A helix that mixes small alanines and a leucine with polar and acidic side chains poses an awkward chemical problem: a binder must cover the nonpolar patches while accommodating the charges between them. Here that helix lies beside an acidic stretch of strand and loop on the target, a CysO-cysteine peptidase from Bacillota. The structures are predictions and every binding outcome is deduced from them, with nothing measured experimentally.

Target sequence: MTIRLTLAHYQEILAHALSVYPVEACGLLAGTRETNCARVRRVYPMTNVDRSPQHFTLDPKEQFTVLKDVRKNSYRLLGNFHSHPSTSARPSEEDKRLALDKEMSYLILSLADKTQPVLKCFSFKHGLMLEETLLIEEQVLKRELLAPICTEAFRNPFTN

Starting nanobody (VHH): QVQLQESGGGLVQPGGSLRLSCAASGFTFSSYFMYWVRQAPEKGLEWVSTINPSGSNTYYKESVKGRFTVSRDNAKNTLYLQMNSLKPEDAAQYYCATIINRDGSTLKTYRGQGTQVTVSS

The predicted pose of the binder on its target:
Amino acid sequence: MTIRLTLAHYQEILAHALSVYPVEACGLLAGTRETNCARVRRVYPMTNVDRSPQHFTLDPKEQFTVLKDVRKNSYRLLGNFHSHPSTSARPSEEDKRLALDKEMSYLILSLADKTQPVLKCFSFKHGLMLEETLLIEEQVLKRELLAPICTEAFRNPFTN
Amino acid sequence: QVQLQESGGGLVQPGGSLRLSCAASGFTFSSYFMYWVRQAPEKGLEWVSTINPSGSNTYYKESVKGRFTVSRDNAKNTLYLQMNSLKPEDAAQYYCATIINRDGSTLKTYRGQGTQVTVSS
Repeated sequence: MTIRLTLAHYQEILAHALSVYPVEACGLLAGTRETNCARVRRVYPMTNVDRSPQHFTLDPKEQFTVLKDVRKNSYRLLGNFHSHPSTSARPSEEDKRLALDKEMSYLILSLADKTQPVLKCFSFKHGLMLEETLLIEEQVLKRELLAPICTEAFRNPFTN
Repeated sequence: QVQLQESGGGLVQPGGSLRLSCAASGFTFSSYFMYWVRQAPEKGLEWVSTINPSGSNTYYKESVKGRFTVSRDNAKNTLYLQMNSLKPEDAAQYYCATIINRDGSTLKTYRGQGTQVTVSS
């Protein structure tokens, strides 16, 4: 599975995570899905009602609003994201226990080094959380303009 | 050539106000997220605020929420930071910044030379 998002989508996730640091940021992702490819069209930053640096719960009222917007735009729910304020972009044991939907993508943004944020994508397959290919595109591409960009750590604006 | 030039810094009393400007050139300003960051003596760079390309979404460090307002004028290629109710802990060199995909596959961070904000009683 390859997950595609734009630079703007990446920056929405990063900006949200920075704004709530050191609380875990969270939210939902929606877009279009093909056999081996998911393309993010909307990022939905959401309130973590746990207000915790170690776990998250999406706000149920916000979830209702997001699902209405997903339906309005004829998108599918693709997955969720959350941040690790102090640890690497690897699923915790709790993340693994809670990530049971095989159709969902799970994005983790690490701010363990805020000068070098790391975004990774995981899926639940065959009883395991597996890292998936994440591609960050400059902007939303037409179908014929597919960019083969691998997952990489992106510098935030705090470094020279 | 991407260029960012900050201005509007100065000396202000606690509780005072300043408005910073950042003139941008060498890229399509209206297509990019813009950032304000700051650096106080003996501290690393600190994120302050972010604004999306259209200006419709703004983000703030918790300690500045309600006091600072980021805005942009895409017709003038200018980013702004209105700083109200300034505190001694806000004293820093303030920089505007952006992230640009210059080579089609790699992202680069650009930052100006900064403008000094000094808060003294």

Numbering is sequential along each chain and follows no antibody scheme. In the binder's first recognition loop, CDR1, Tyr32 hydrogen-bonds to target Glu138, Tyr35 hydrogen-bonds to target Gln11, and Phe33 covers target Ala8, Gln11 and Glu12. In CDR2, Thr50 and Tyr59 meet target Ala15, with Tyr59 also reaching target His16. Framework Trp47 rests against target Leu18 and Ser19. Each design is built on, and compared with, the best so far, called the baseline.

## Design 1: arginine 102 to glutamate

This substitution reverses the charge of CDR3 Arg102, which has no lasting target contact. It is predicted to strengthen binding and joins the baseline. Glu102 finds no steady partner either, but binder Ile99 now meets target Pro157, suggesting an indirect effect on how the loop sits.

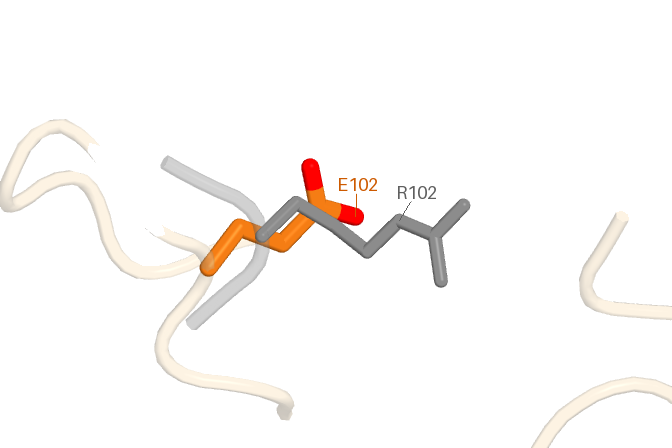
Arginine 102 to glutamate, old side chain gray and new orange, with no target residues (otherwise blue) near enough to draw. Only one of the repeated predictions is pictured each time, with dashes for its possible hydrogen bonds; only those that persist from model to model count as bonds in the text.

## Design 2: threonine 50 to methionine

Thr50 of CDR2 lies against target Ala15. With methionine there, the design underperforms in silico. The nanobody cannot be placed reliably, so its new contacts are unknown; the longer side chain may crowd the helix.

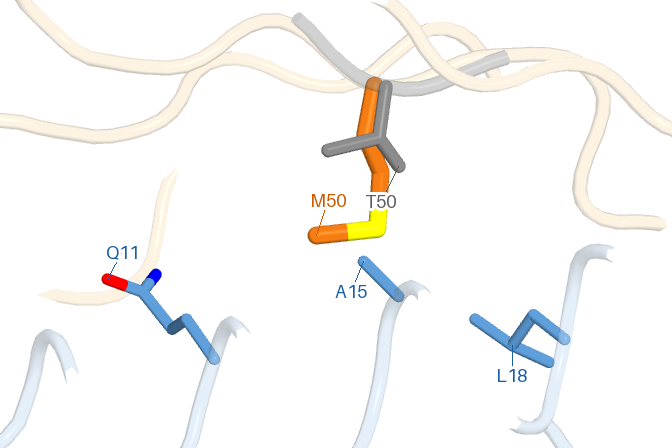
Threonine 50 to methionine, with target Gln11, Ala15 and Leu18.

## Design 3: asparagine 57 to arginine

Asn57, also in CDR2, has no consistent partner on the target. Arginine is predicted to weaken binding. The complex has an uncertain geometry, leaving no contacts to explain the result.

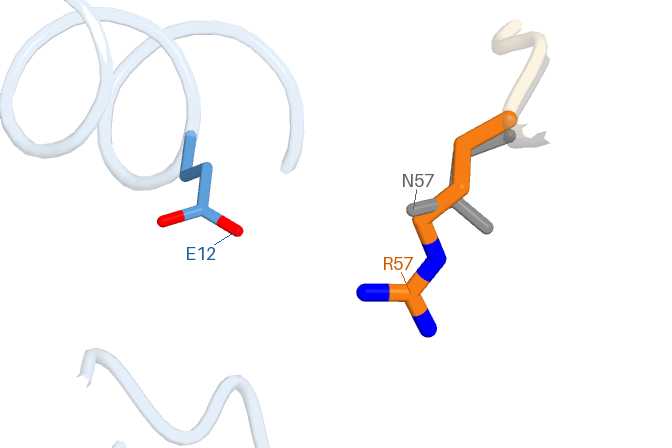
Asparagine 57 to arginine, with target Glu12.

## Design 4: asparagine 101 to aspartate

In CDR3, Asn101 rests against target Glu138 and shares a backbone hydrogen bond with it. The aspartate design underperforms badly in silico. No dependable pose emerges, but repulsion between the added carboxylate and target Glu137 and Glu138 is a plausible cause.

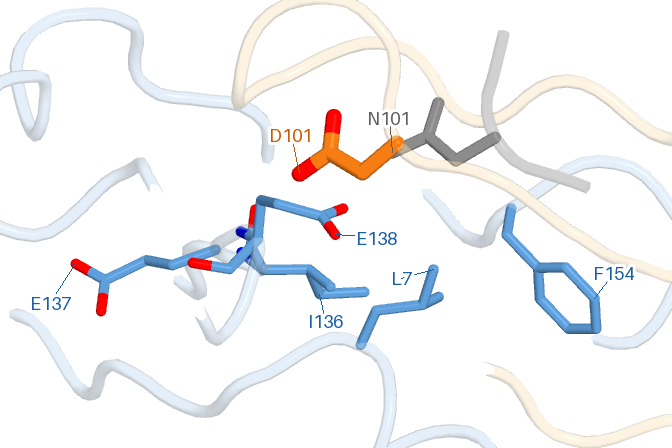
Asparagine 101 to aspartate, with target Leu7, Ile136, Glu137, Glu138 and Phe154.

## Design 5: tyrosine 59 to leucine

Tyr59 of CDR2 covers target Ala15 in the baseline. Leucine is predicted to weaken binding greatly, and the nanobody's placement becomes uncertain. A branched side chain may cover the alanine less well than a flat ring.

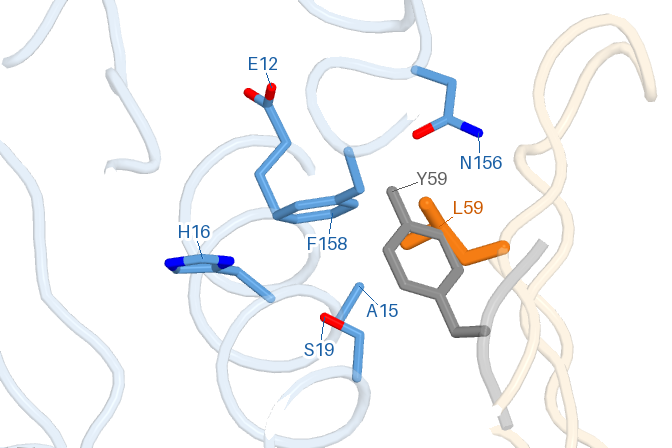
Tyrosine 59 to leucine, with target residues including Glu12, Ala15, His16 and Ser19.

## Design 6: tyrosine 59 to methionine

A flexible, unbranched chain replaces the binder's ring over target Ala15. In silico, this design underperforms by a wide margin and has no well-defined pose. Being nonpolar and adaptable is apparently insufficient here.

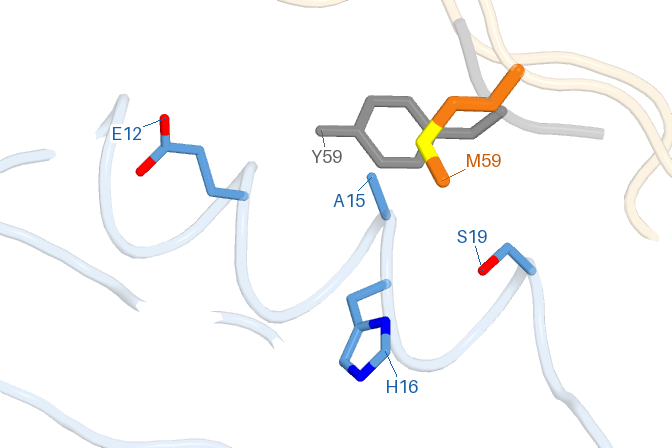
Tyrosine 59 to methionine, with target Glu12, Ala15, His16 and Ser19.

## Design 7: phenylalanine 33 to leucine

Phe33 of CDR1 spans target Ala8, Gln11 and Glu12. Much weaker binding is predicted with leucine. The new contacts are unresolved, but the smaller side chain probably cannot cover this turn of helix as the ring does.

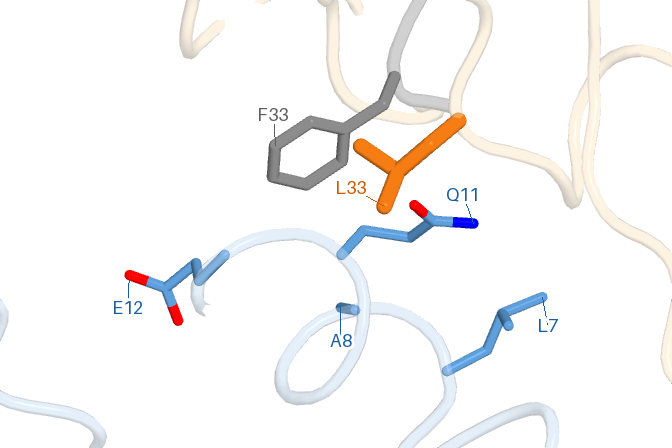
Phenylalanine 33 to leucine, with target Leu7, Ala8, Gln11 and Glu12.

## Design 8: tyrosine 59 to phenylalanine

Binder Tyr59, lying over target Ala15, loses only its hydroxyl. The design underperforms severely in silico, without a trustworthy pose. Ring shape alone therefore cannot explain this position. All three replacements lack the hydroxyl, which suggests that it matters, although no hydrogen bond from it to the target is identified.

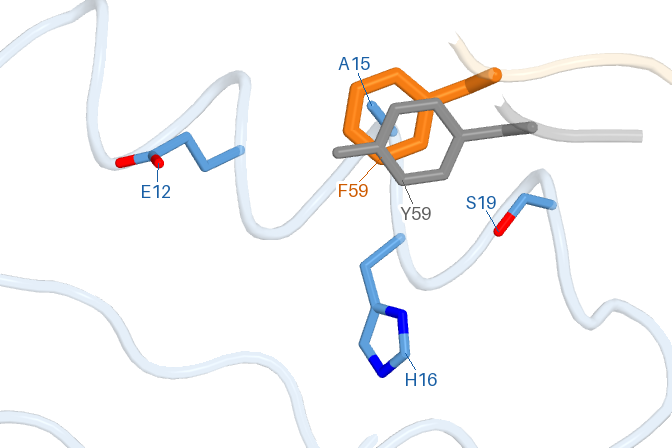
Tyrosine 59 to phenylalanine, with target Glu12, Ala15, His16 and Ser19.

## Design 9: isoleucine 99 to leucine

Ile99 in CDR3 touches target Pro157. Its isomer leucine is predicted to weaken binding. Leu99 keeps that contact and adds target Leu7, so the contacts do not explain the loss. Isoleucine's branch near the backbone may support the loop better.

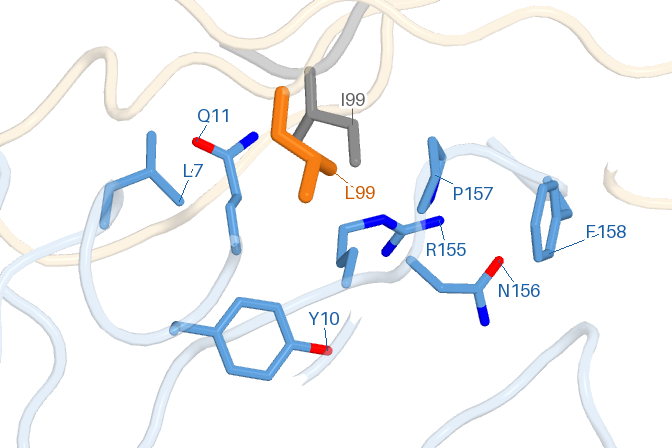
Isoleucine 99 to leucine, with target residues including Leu7, Tyr10, Gln11 and Pro157.

## Design 10: threonine 106 to phenylalanine

Thr106 in CDR3 makes no persistent target contact. The phenylalanine design falls far below the baseline in silico and cannot be positioned with confidence. The bulky ring might disturb the loop or crowd the target.

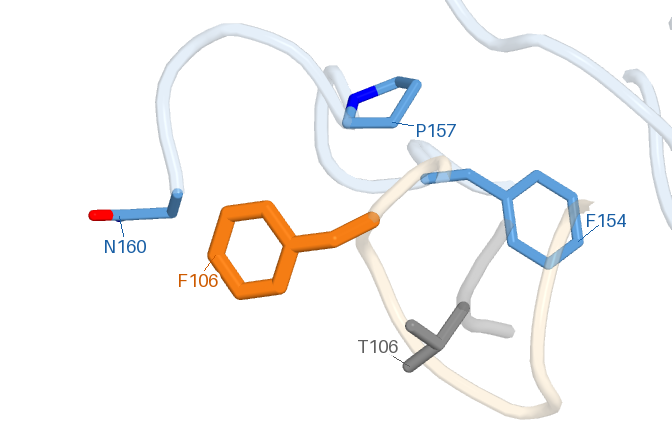
Threonine 106 to phenylalanine, with target Phe154, Pro157 and Asn160.

## Design 11: tyrosine 32 to lysine

Tyr32 of CDR1 leans on target Glu138 and hydrogen-bonds to it. Lysine is predicted to weaken binding sharply, leaving the pose in doubt. A complementary charge seems a poor replacement for the ring and its precisely held hydroxyl.

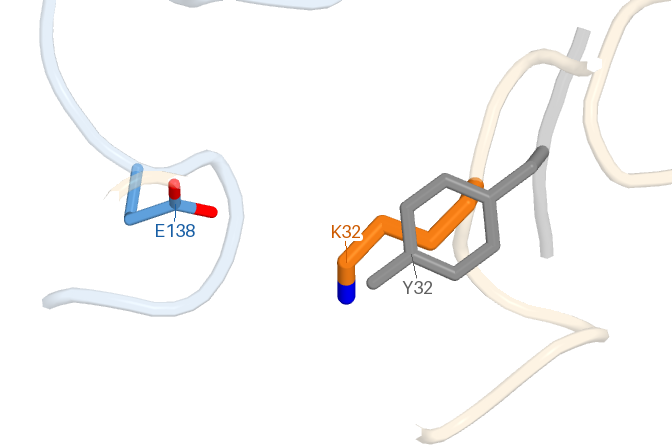
Tyrosine 32 to lysine, with target Glu138.

## Design 12: phenylalanine 33 to threonine

A small polar residue replaces the binder's ring across target Ala8, Gln11 and Glu12. The design underperforms heavily in silico, with no reliable arrangement of the complex. Together with the leucine result, this suggests a need for a broad aromatic surface.

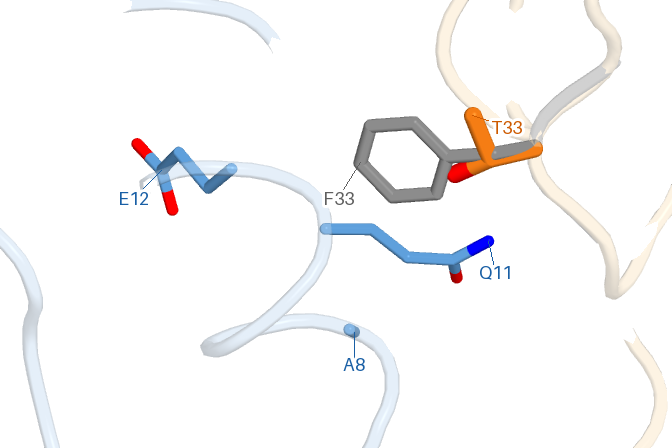
Phenylalanine 33 to threonine, overlaid on the baseline pose, with target Ala8, Gln11 and Glu12.

## Design 13: asparagine 101 to leucine

Binder Asn101, with its packing and backbone hydrogen bond to target Glu138, gives way to a nonpolar residue of similar shape. The substitution is predicted to strengthen binding greatly and joins Glu102 in the baseline.

The pose shifts, and Leu101 lies against target Glu137 and Glu138 without that hydrogen bond. Binder Tyr32, Thr50 and Ile99 lose their packing against target Glu138, Ala15 and Pro157, respectively. Glutamate has nonpolar methylene groups below its charged tip, and a good fit of leucine against these may outweigh the losses.

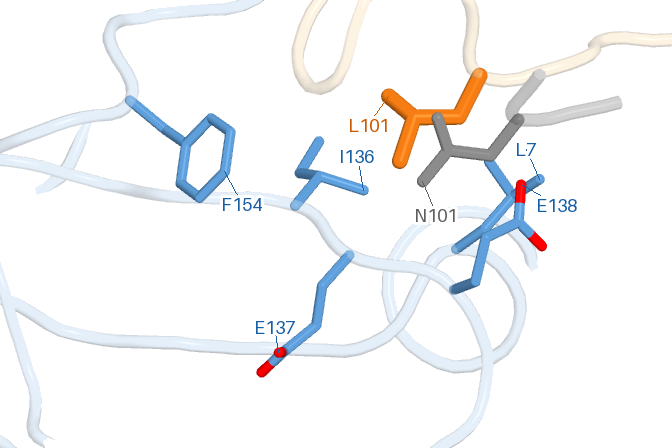
Asparagine 101 to leucine, with target Leu7, Ile136, Glu137, Glu138 and Phe154.

## Design 14: asparagine 57 to arginine

In the shifted baseline, binder Asn57 still lacks a steady target partner. Arginine again underperforms in silico. It makes no lasting contact itself, while binder Thr50 regains target Ala15, so the contacts leave the decline unexplained.

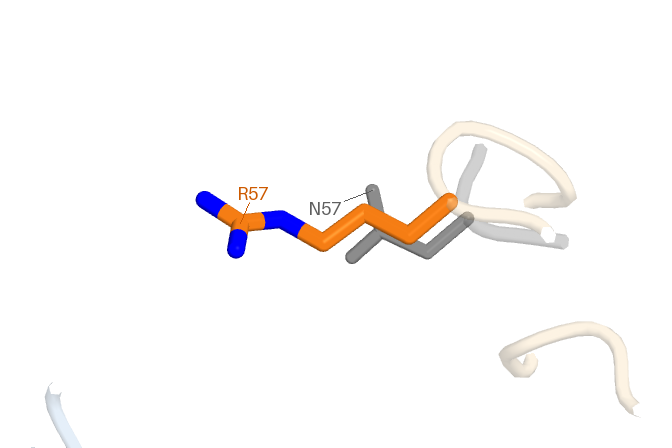
Asparagine 57 to arginine, with no target residue close enough to show.

## Design 15: leucine 101 to valine

This substitution shortens binder Leu101, which lies along target Glu137 and Glu138. Predicted binding weakens greatly. The pose moves again: Val101 touches target Leu7 and Glu138 but loses Glu137, and binder Thr50 returns to target Ala15. Nonpolar character alone seems insufficient, and leucine's reach toward the strand probably matters.

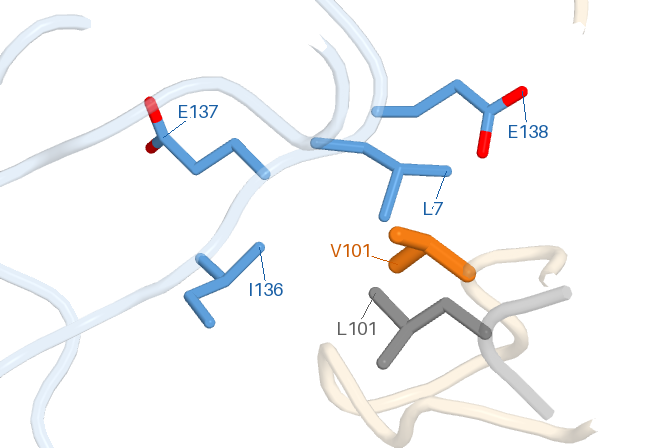
Leucine 101 to valine, with target Leu7, Ile136, Glu137 and Glu138.

## Design 16: serine 105 to glutamine

Ser105 in CDR3 only grazes target Arg155. Glutamine leaves predicted binding essentially unchanged, and the baseline keeps serine. Gln105 brushes target Leu135 instead, apparently trading one marginal contact for another.

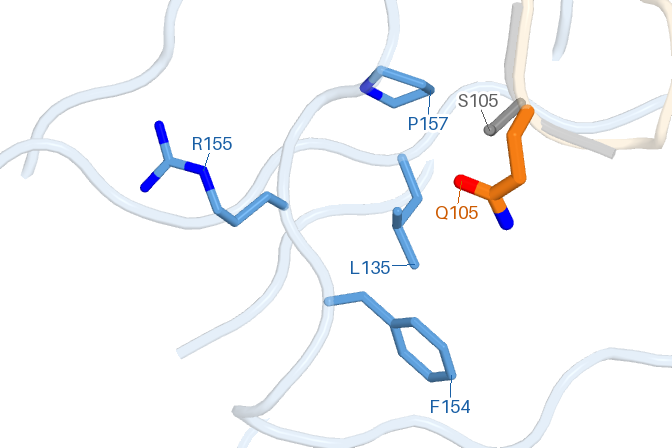
Serine 105 to glutamine, with target Leu135, Phe154, Arg155 and Pro157.

## Design 17: tyrosine 35 to asparagine

Tyr35 of CDR1 hydrogen-bonds to target Gln11. The asparagine design outperforms the baseline in silico and replaces it. Asn35 scarcely reaches that glutamine, but binder Thr50 regains target Ala15 and binder Tyr59 picks up target His16. Removing bulk may let CDR2 settle onto the helix, repaying the lost hydrogen bond.

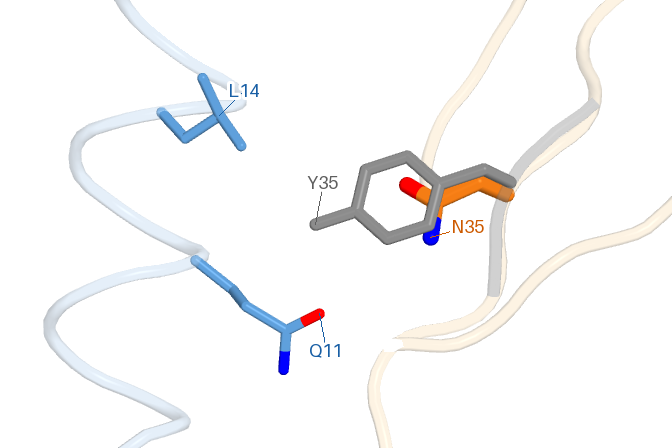
Tyrosine 35 to asparagine, with target Gln11 and Leu14.

## What the predictions favor

The best design combines tyrosine 35 to asparagine, asparagine 101 to leucine and arginine 102 to glutamate. It far outperforms the start in silico, and its interface is predicted with confidence.

Final sequence: QVQLQESGGGLVQPGGSLRLSCAASGFTFSSYFMNWVRQAPEKGLEWVSTINPSGSNTYYKESVKGRFTVSRDNAKNTLYLQMNSLKPEDAAQYYCATIILEDGSTLKTYRGQGTQVTVSS

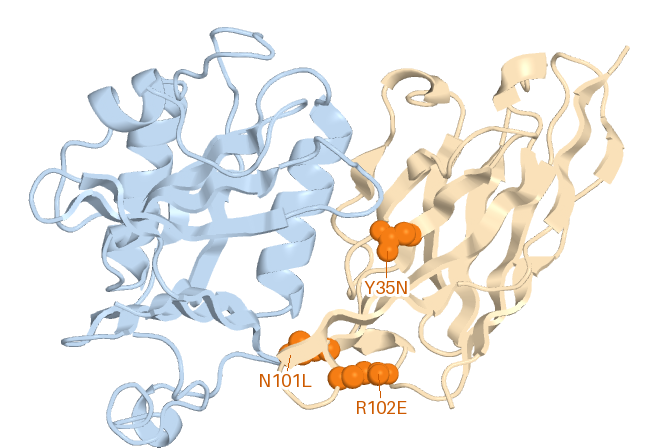
The final complex, target pale blue and binder pale orange, with substituted side chains as orange spheres.

Along the helix, binder Tyr32 meets target Leu7, and binder Phe33 covers target Ala8, Gln11 and Glu12. Binder Thr50 and Tyr59 share target Ala15, with the tyrosine extending to target His16 and Ser19, while binder Trp47 rests on target Leu18 and Ser19. From CDR3, Leu101 spans target Ile136 through Glu138, and Leu107 bridges target Tyr10 and Ile136. Binder Trp47 and Leu107 are never varied, so their roles rest on contacts alone.

In the binder, the predictions favor tyrosine at 32 and 59, phenylalanine at 33, compact polar residues at 35 and 50, and leucine at 101. They also prefer isoleucine to leucine at 99 and glutamate to arginine at 102. They disfavor removing the rings at 32, 33 or 59, dropping the hydroxyl at 59, adding bulk at 50 or 106, and placing aspartate or valine at 101. Despite the site's acidity, they reward neither lysine at 32 nor arginine at 57.